Reading a minibinder's interface with a NusG-like domain

The target, a NusG-like N-terminal domain-containing protein from Gammaproteobacteria: MTWYDLQHKPAQGDRALAHLQNQDVDCFYPKVQVEKIKSGKRAQKLEPLFRGYMFVNLEQTDPNWAKIRSTRGVLRVVSFANKPAAISDEIIQHVKDSLNAITQQGGLKHGEAVQMSEGAFEGINAVFQAYDGEERAIVLISFMQKHQRVKVPVSAIKR

The starting design, a 92-residue minibinder: QSPFERFEEMLRRILSRFRRRFPRVPPEVQRRLEAIARRILGLFAEIRRLAQQPPNPGTRFMQDYLGILAMILLHEVDRLLEEDAERQRRRQ

Computed backbone of the complex, before any changes:
Amino acid sequence: MTWYDLQHKPAQGDRALAHLQNQDVDCFYPKVQVEKIKSGKRAQKLEPLFRGYMFVNLEQTDPNWAKIRSTRGVLRVVSFANKPAAISDEIIQHVKDSLNAITQQGGLKHGEAVQMSEGAFEGINAVFQAYDGEERAIVLISFMQKHQRVKVPVSAIKR
Amino acid sequence: QSPFERFEEMLRRILSRFRRRFPRVPPEVQRRLEAIARRILGLFAEIRRLAQQPPNPGTRFMQDYLGILAMILLHEVDRLLEEDAERQRRRQ
């Protein structure tokens, strides 16, 4: 069994997931709960960790790639030189464990992302800004520990 | 086979194809490839910075997250180069 990466069609991640699961494919579509501020109100939203992508665990010796590629909502298999890219089980497990930890502490808070946009974590902001062309923010920082400081913004977020 | 050996081989092949094809693609594709390459280099720089810190669950998660993002962007580069090569084959 080996993990691979799939690109799903725009806005069809849940559709692709459902159809893959109906084929008994072991899937991992990582999402994280993010608090957003909208018109002065807080809202909770579940956001994909890798927008446009999910992972599948397949038999390495006999993967049915044609069936995977033809699944509704699936756009393509992430491949290099026509070879599907394998992802180590260790990486997938680390992501799962970290998302479980985030869930146990109640998700990611909006104020923490704003306060961490400066200093030693600027590279993390660059990654978020790379996806910002779709006007979305993903907050993945609350358990990043090195050089993190939680500063309370003066006003509008806390009650 | 080591996961690092497979990744290094994939990266080397993509860089070789990039060097061959980049001067031959249209200028608008060149600009998009350059933007993606700058993002990939930024991700690798951040991964290296995190690797210089004492290991903890947060830095390991972020290294894995950024590594997966880099792989996704490398796939986009490979796709753009393949689409251009296929277009040129059809013109022959």

The site is largely hydrophobic. The binder's third helix lies across target L49, F50, Y53, F55 and I91, while its first and third helices both meet target F80. Polar target residues, including D5, R76 and H94, also line the site. All structures and binding effects described here are computed predictions, and none is a laboratory measurement. Substitutions are always in the binder, and each step is compared with the running best, initially the starting design.

1. What does G58I+L69Q+H75Y do? The modelled interaction gets stronger, and this design becomes the running best. All three positions are in helix 3. G58 has no lasting contact, whereas I58 reaches target F121, M144 and Q148. Q69 keeps leucine's contact with target F50 and adds a hydrogen bond to target Y131. Y75, like histidine, rests on target V78 and F80, but also meets target Y53 and hydrogen-bonds to target Q7 and R76. Added nonpolar surface and polar partners may both help, though the pose moves and no substitution is isolated.

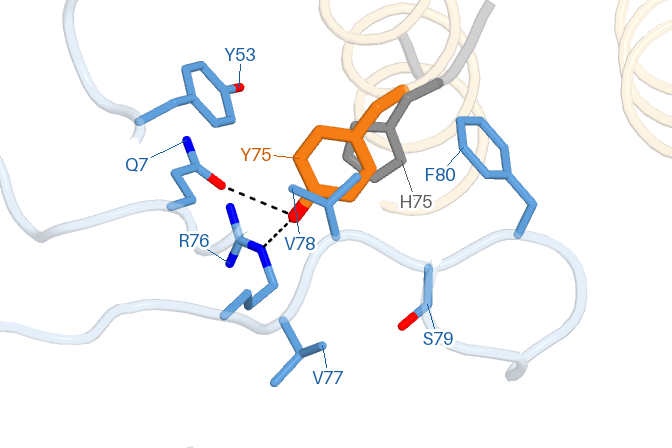
H75Y beside target Q7, Y53, R76 and F80, with the old side chain in gray, the new one in orange and target residues in blue. Dashes in these pictures mark polar contacts in a single prediction; the text follows the consensus of the predictions, so the two can differ.

2. How does F4Y+R49M+R60Y+M71L fare? Predicted binding is much weaker, so the step is dropped. Beforehand, binder F4 touches target A85, R60 lies against target H94, and M71 meets target D5 and F80, while binder R49 has no regular partner. The variant cannot be placed reliably, which leaves the cause open.

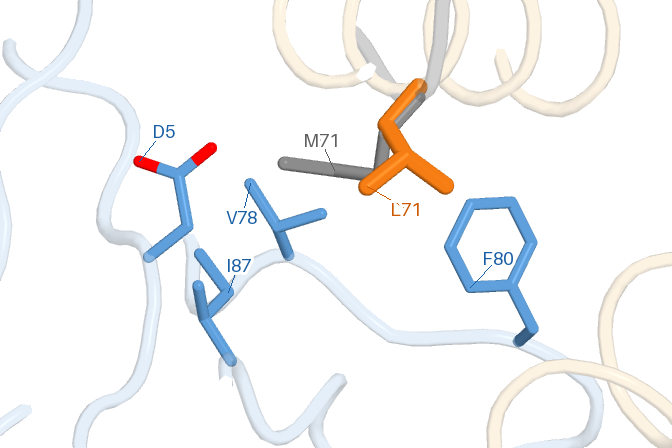
M71L, overlaid on the earlier pose, near target D5, V78, F80 and I87.

3. What follows from I72D? It is predicted to be severely damaging and is discarded. Binder I72, in helix 3, sits against the rings of target F50 and Y53, and with aspartate no dependable pose emerges. The likely reason is that a short, charged side chain both loses hydrophobic contact and is costly to remove from water.

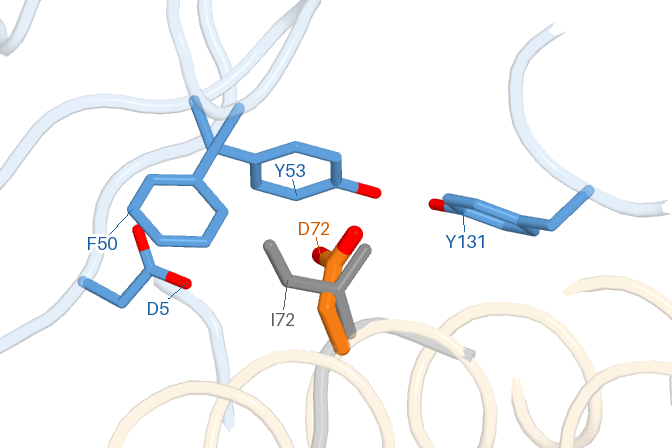
I72D, overlaid on the earlier pose, near target F50 and Y53.

4. What does F4Y do alone? Predicted binding is weaker, and the running best stands. In helix 1, F4 touches target A85, but Y4 finds no stable partner. The binder also shifts, separating its M62 from target F128. The added hydroxyl appears to gain nothing in this setting.

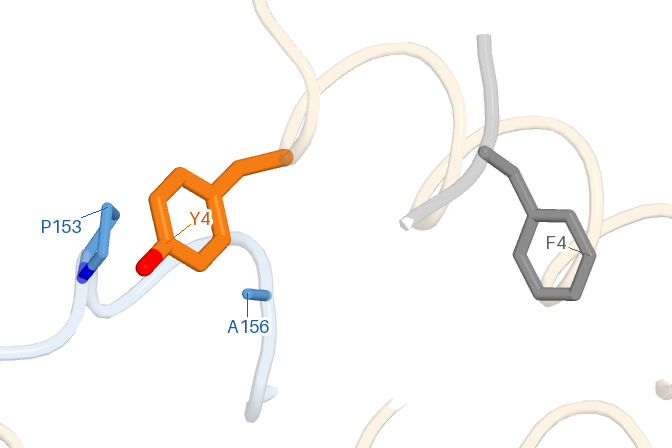
F4Y, with the old binder overlaid on the new pose, and target P153 and A156.

5. How does P3Y+Q52E+L66F+L74M compare? The modelled interaction gets far weaker, and nothing is kept. Of the original binder residues, L66 rests on target F128, P3 grazes target A86 to S88 and I91, L74 brushes target F80, and Q52 has no consistent contact. The larger rings might crowd the interface, but the variant's placement is too uncertain to tell.

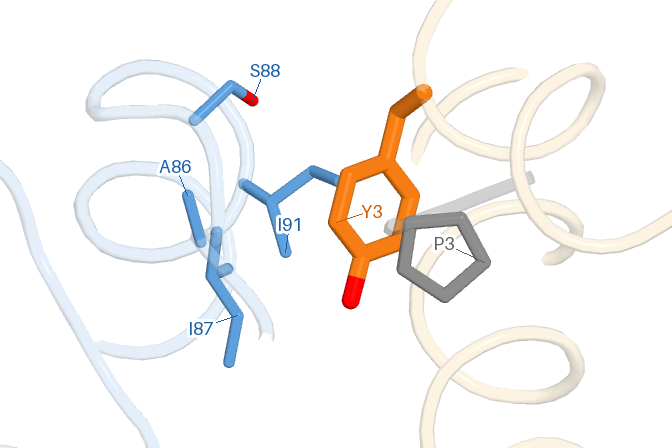
P3Y beside target A86, I87, S88 and I91.

6. What is the effect of R39K+L43S+F61Y+Q69Y? The set is predicted to be highly damaging and is left behind. Binder F61 had nestled against target V95, S98 and M144, and L43 had skimmed target V127. Binder R39 and Q69 both met target Y131, the glutamine through a hydrogen bond. Several contacts are thus disturbed at once, and without a credible new pose none can be blamed.

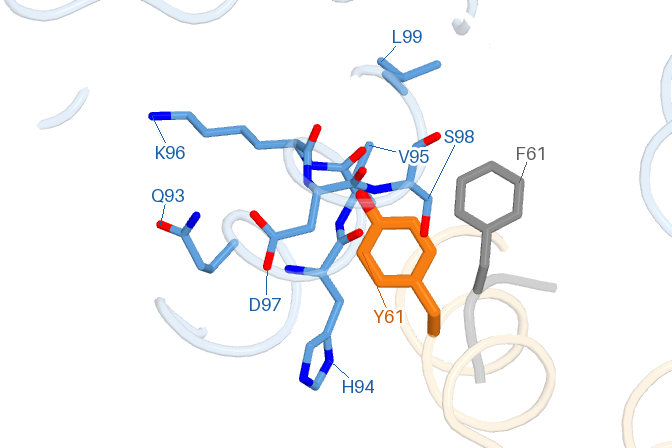
F61Y, overlaid on the earlier pose, near target H94, V95 and S98.

7. What happens with I58R? Predicted binding is far weaker, so isoleucine stays. I58 lies against target F121, M144 and Q148. R58 instead forms a hydrogen bond to target Q105 and a salt bridge to target E112, with the binder in a different pose. The mostly nonpolar patch probably accommodates a charge poorly, and the new polar bonds evidently do not compensate.

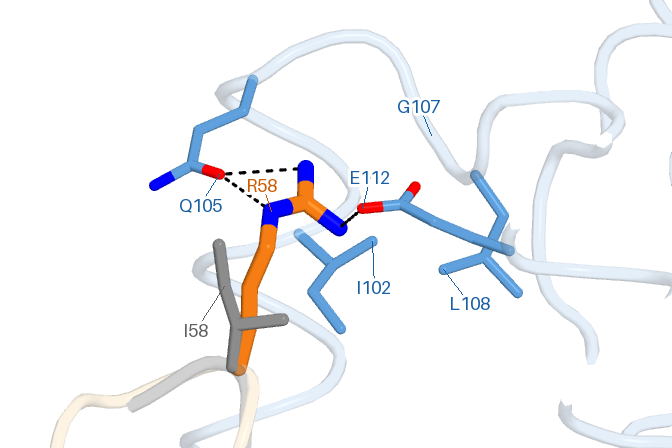
I58R, with the old binder overlaid on the new pose, near target Q105 and E112.

8. Where does R39L+R60T+Y65M+L73V lead? The modelled interaction gets much weaker, and the step is set aside. The binder adopts another pose, in which its positions 39 and 60 lose target Y131 and H94, respectively. Binder M65 retains target L49 and F50 but trades target F128 for M116, and position 73 moves from target Y131 to I124. Replacing a broad ring with a flexible chain at 65 may contribute, but is not tested separately.

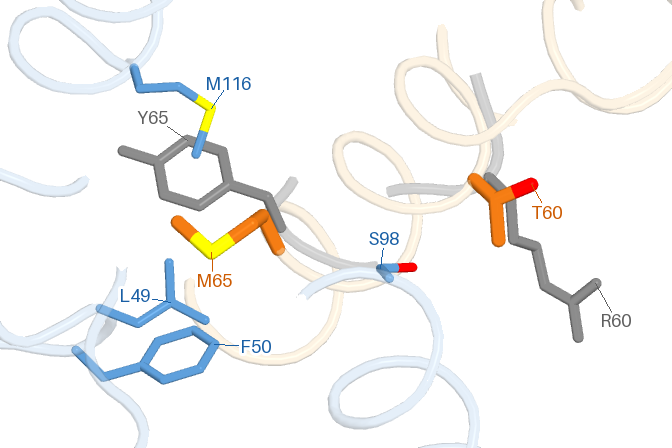
Y65M and R60T, with the old binder overlaid on the new pose, near target L49, F50, S98 and M116.

9. What comes of M10I? It is predicted to be advantageous, giving a new running best. Both side chains lie against target F80 from helix 1. The pose adjusts and binder M62 leaves target F128, so the contacts do not explain the gain. Perhaps the less flexible isoleucine gives up less freedom on binding.

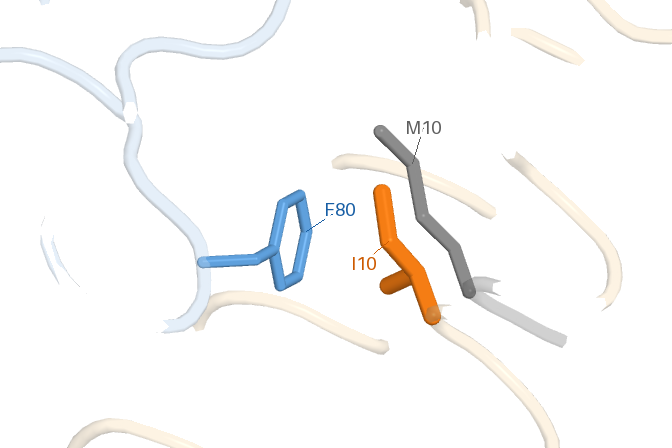
M10I beside target F80.

10. How does E46R+Q69W+M71E+Y75F turn out? Predicted binding is much weaker, and the running best is unchanged. Previously, binder E46 touches target I138, Q69 grazes target F50, M71 meets target D5, F80 and I87, and Y75 hydrogen-bonds to target R76. No trustworthy pose results. Glutamate would bring negative charge near target D5 and a hydrophobic patch, and phenylalanine lacks the bonding hydroxyl, but these remain only possible causes.

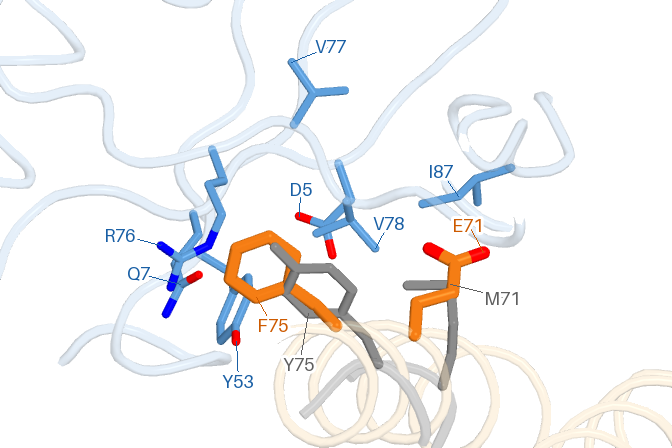
Y75F and M71E, overlaid on the earlier pose, near target D5, Y53, R76 and I87.

11. What does F4Y+I14V+D64A+M71F bring? The modelled interaction gets stronger, and all four substitutions enter the running best. Binder F71 keeps methionine's contacts and adds target V78 and A85, suggesting that a ring covers this surface well. V14 stays on target F80, and A64 stays on target I91 while giving up aspartate's hydrogen bond to target H94. As the pose shifts, binder position 4 moves from target I87 to I91, and binder F7 engages both. F4Y alone was predicted to be damaging in step 4, so it either depends on context or is outweighed by its companions.

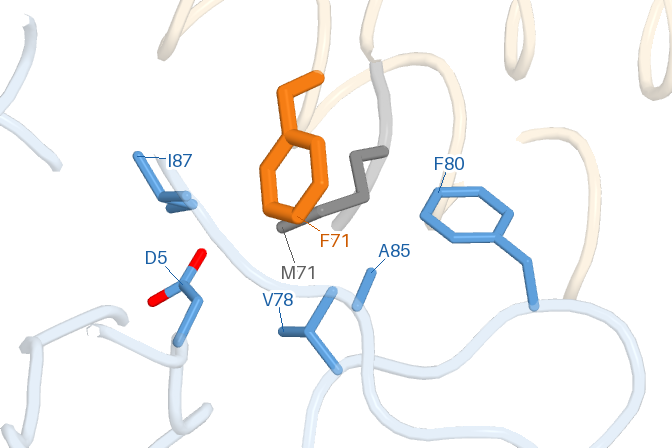
M71F among target D5, V78, F80, A85 and I87.

12. What results from P3G+R49A+L66V? Predicted binding is weaker, so the step is not adopted. Binder P3, in the opening loop, rests on target E90 and I91, whereas G3 only skims target S88 and I91. Binder positions 49 and 66 make no sustained contact before or after. Losing proline's surface and rigidity is a plausible cause, though the other substitutions could affect the binder's own fold.

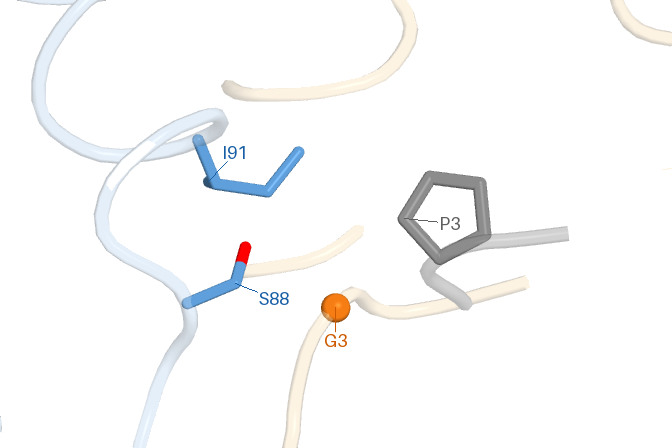
P3G, with the old binder overlaid on the new pose, near target S88 and I91.

13. How does F7Y+M62Y+L66F+L74V perform? It is predicted to be strongly damaging and is not retained. Binder Y62 exchanges target I124 for V127, L140 and M144, F66 gains target I141, and V74 stays on target F80. However, binder position 7 loses target I87 and I91, R60 leaves target H94, and F71 leaves target D5. The new rings may gain their contacts by pulling the binder out of a better position.

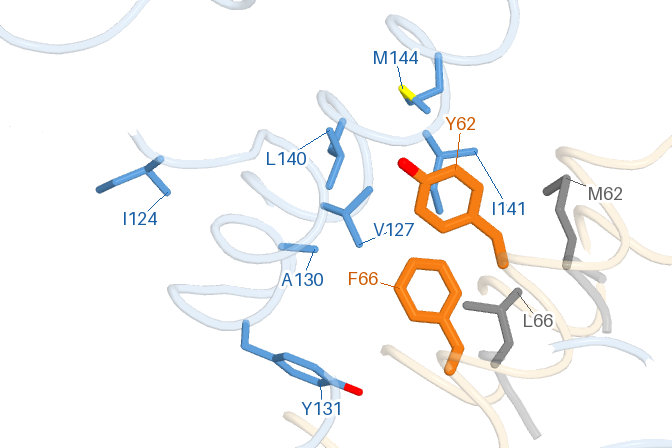
M62Y and L66F near target I124, V127, L140, I141 and M144.

14. What changes with F7M+M62F+F71I+Y75S? The set is predicted to be tolerated, with little net change, and the running best stays. Binder M7 keeps target I91 but loses I87, F62 leaves target I124 and just brushes I141, and I71 holds only target F80 and I87. S75 replaces tyrosine's hydrogen bonds with one to the backbone of target S79. In the shifted pose, binder Y4 hydrogen-bonds to target H94 and L11 reaches target F80, which may offset these and other losses.

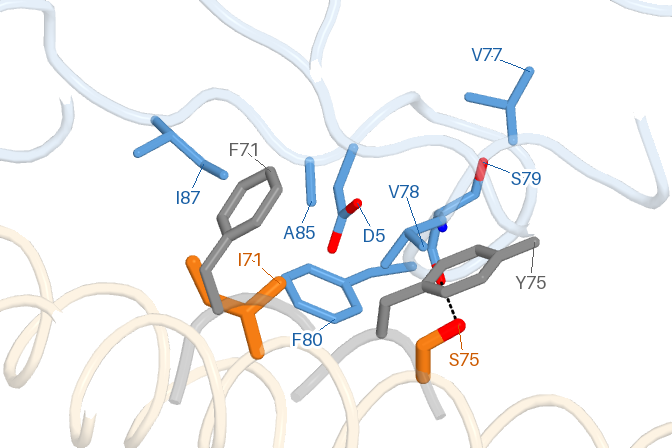
F71I and Y75S near target V78, S79, F80 and I87.

15. What does P3N+I58V+A64I do? The modelled interaction gets weaker, and the substitutions are dropped. Binder N3 keeps target I91 but swaps E90 for S88. Position 58, previously on target I124, now only grazes target A120, and position 64 moves from target I91 to H94. Binder Y4 and F7 also lose target I91. The bulkier I64 may push helix 1 away from that residue, although it is not isolated.

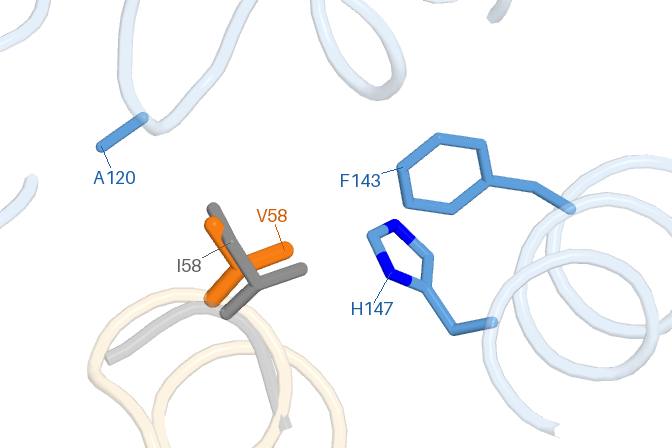
I58V, with the old binder overlaid on the new pose, near target A120, F143 and H147.

The best design overall comes from step 11 and carries F4Y+M10I+I14V+G58I+D64A+L69Q+M71F+H75Y. Its predicted binding is far stronger than that of the start, and its interface is modelled with confidence.

The final sequence: QSPYERFEEILRRVLSRFRRRFPRVPPEVQRRLEAIARRILGLFAEIRRLAQQPPNPITRFMQAYLGIQAFILLYEVDRLLEEDAERQRRRQ

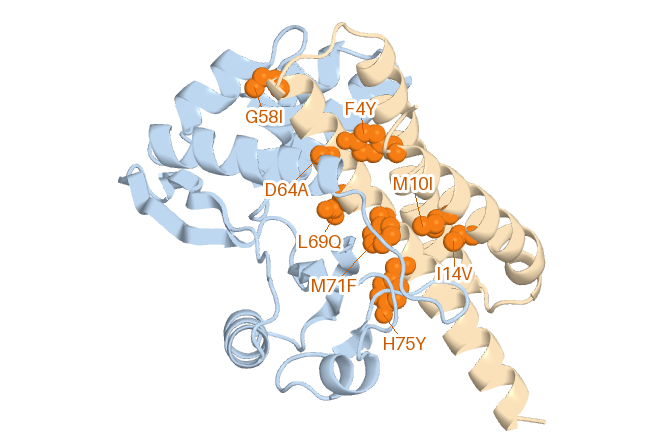
The final complex, with the target in pale blue, the binder in pale orange and side chains that differ from the start as orange spheres.

For this target, the predictions favor a largely nonpolar face on helix 3. Binder F61 covers target V95 and F128, Y65 covers target L49 and F50, and I68 and I72 flank target F50. Single substitutions give the clearest guidance: hydrophobic side chains at binder 58 and 72, and isoleucine over methionine at binder 10, against target F80. Grouped substitutions suggest, less firmly, keeping binder P3, F7 and a small residue at 64 around target I91. They also support phenylalanine at binder 71 and tyrosine at 75, whose hydroxyl can reach target Q7 and R76, although smaller residues at both are tolerated in one combination. The predictions argue against aspartate at 72, arginine at 58, and new contacts that come at the cost of the binder's hold on target I87 and I91.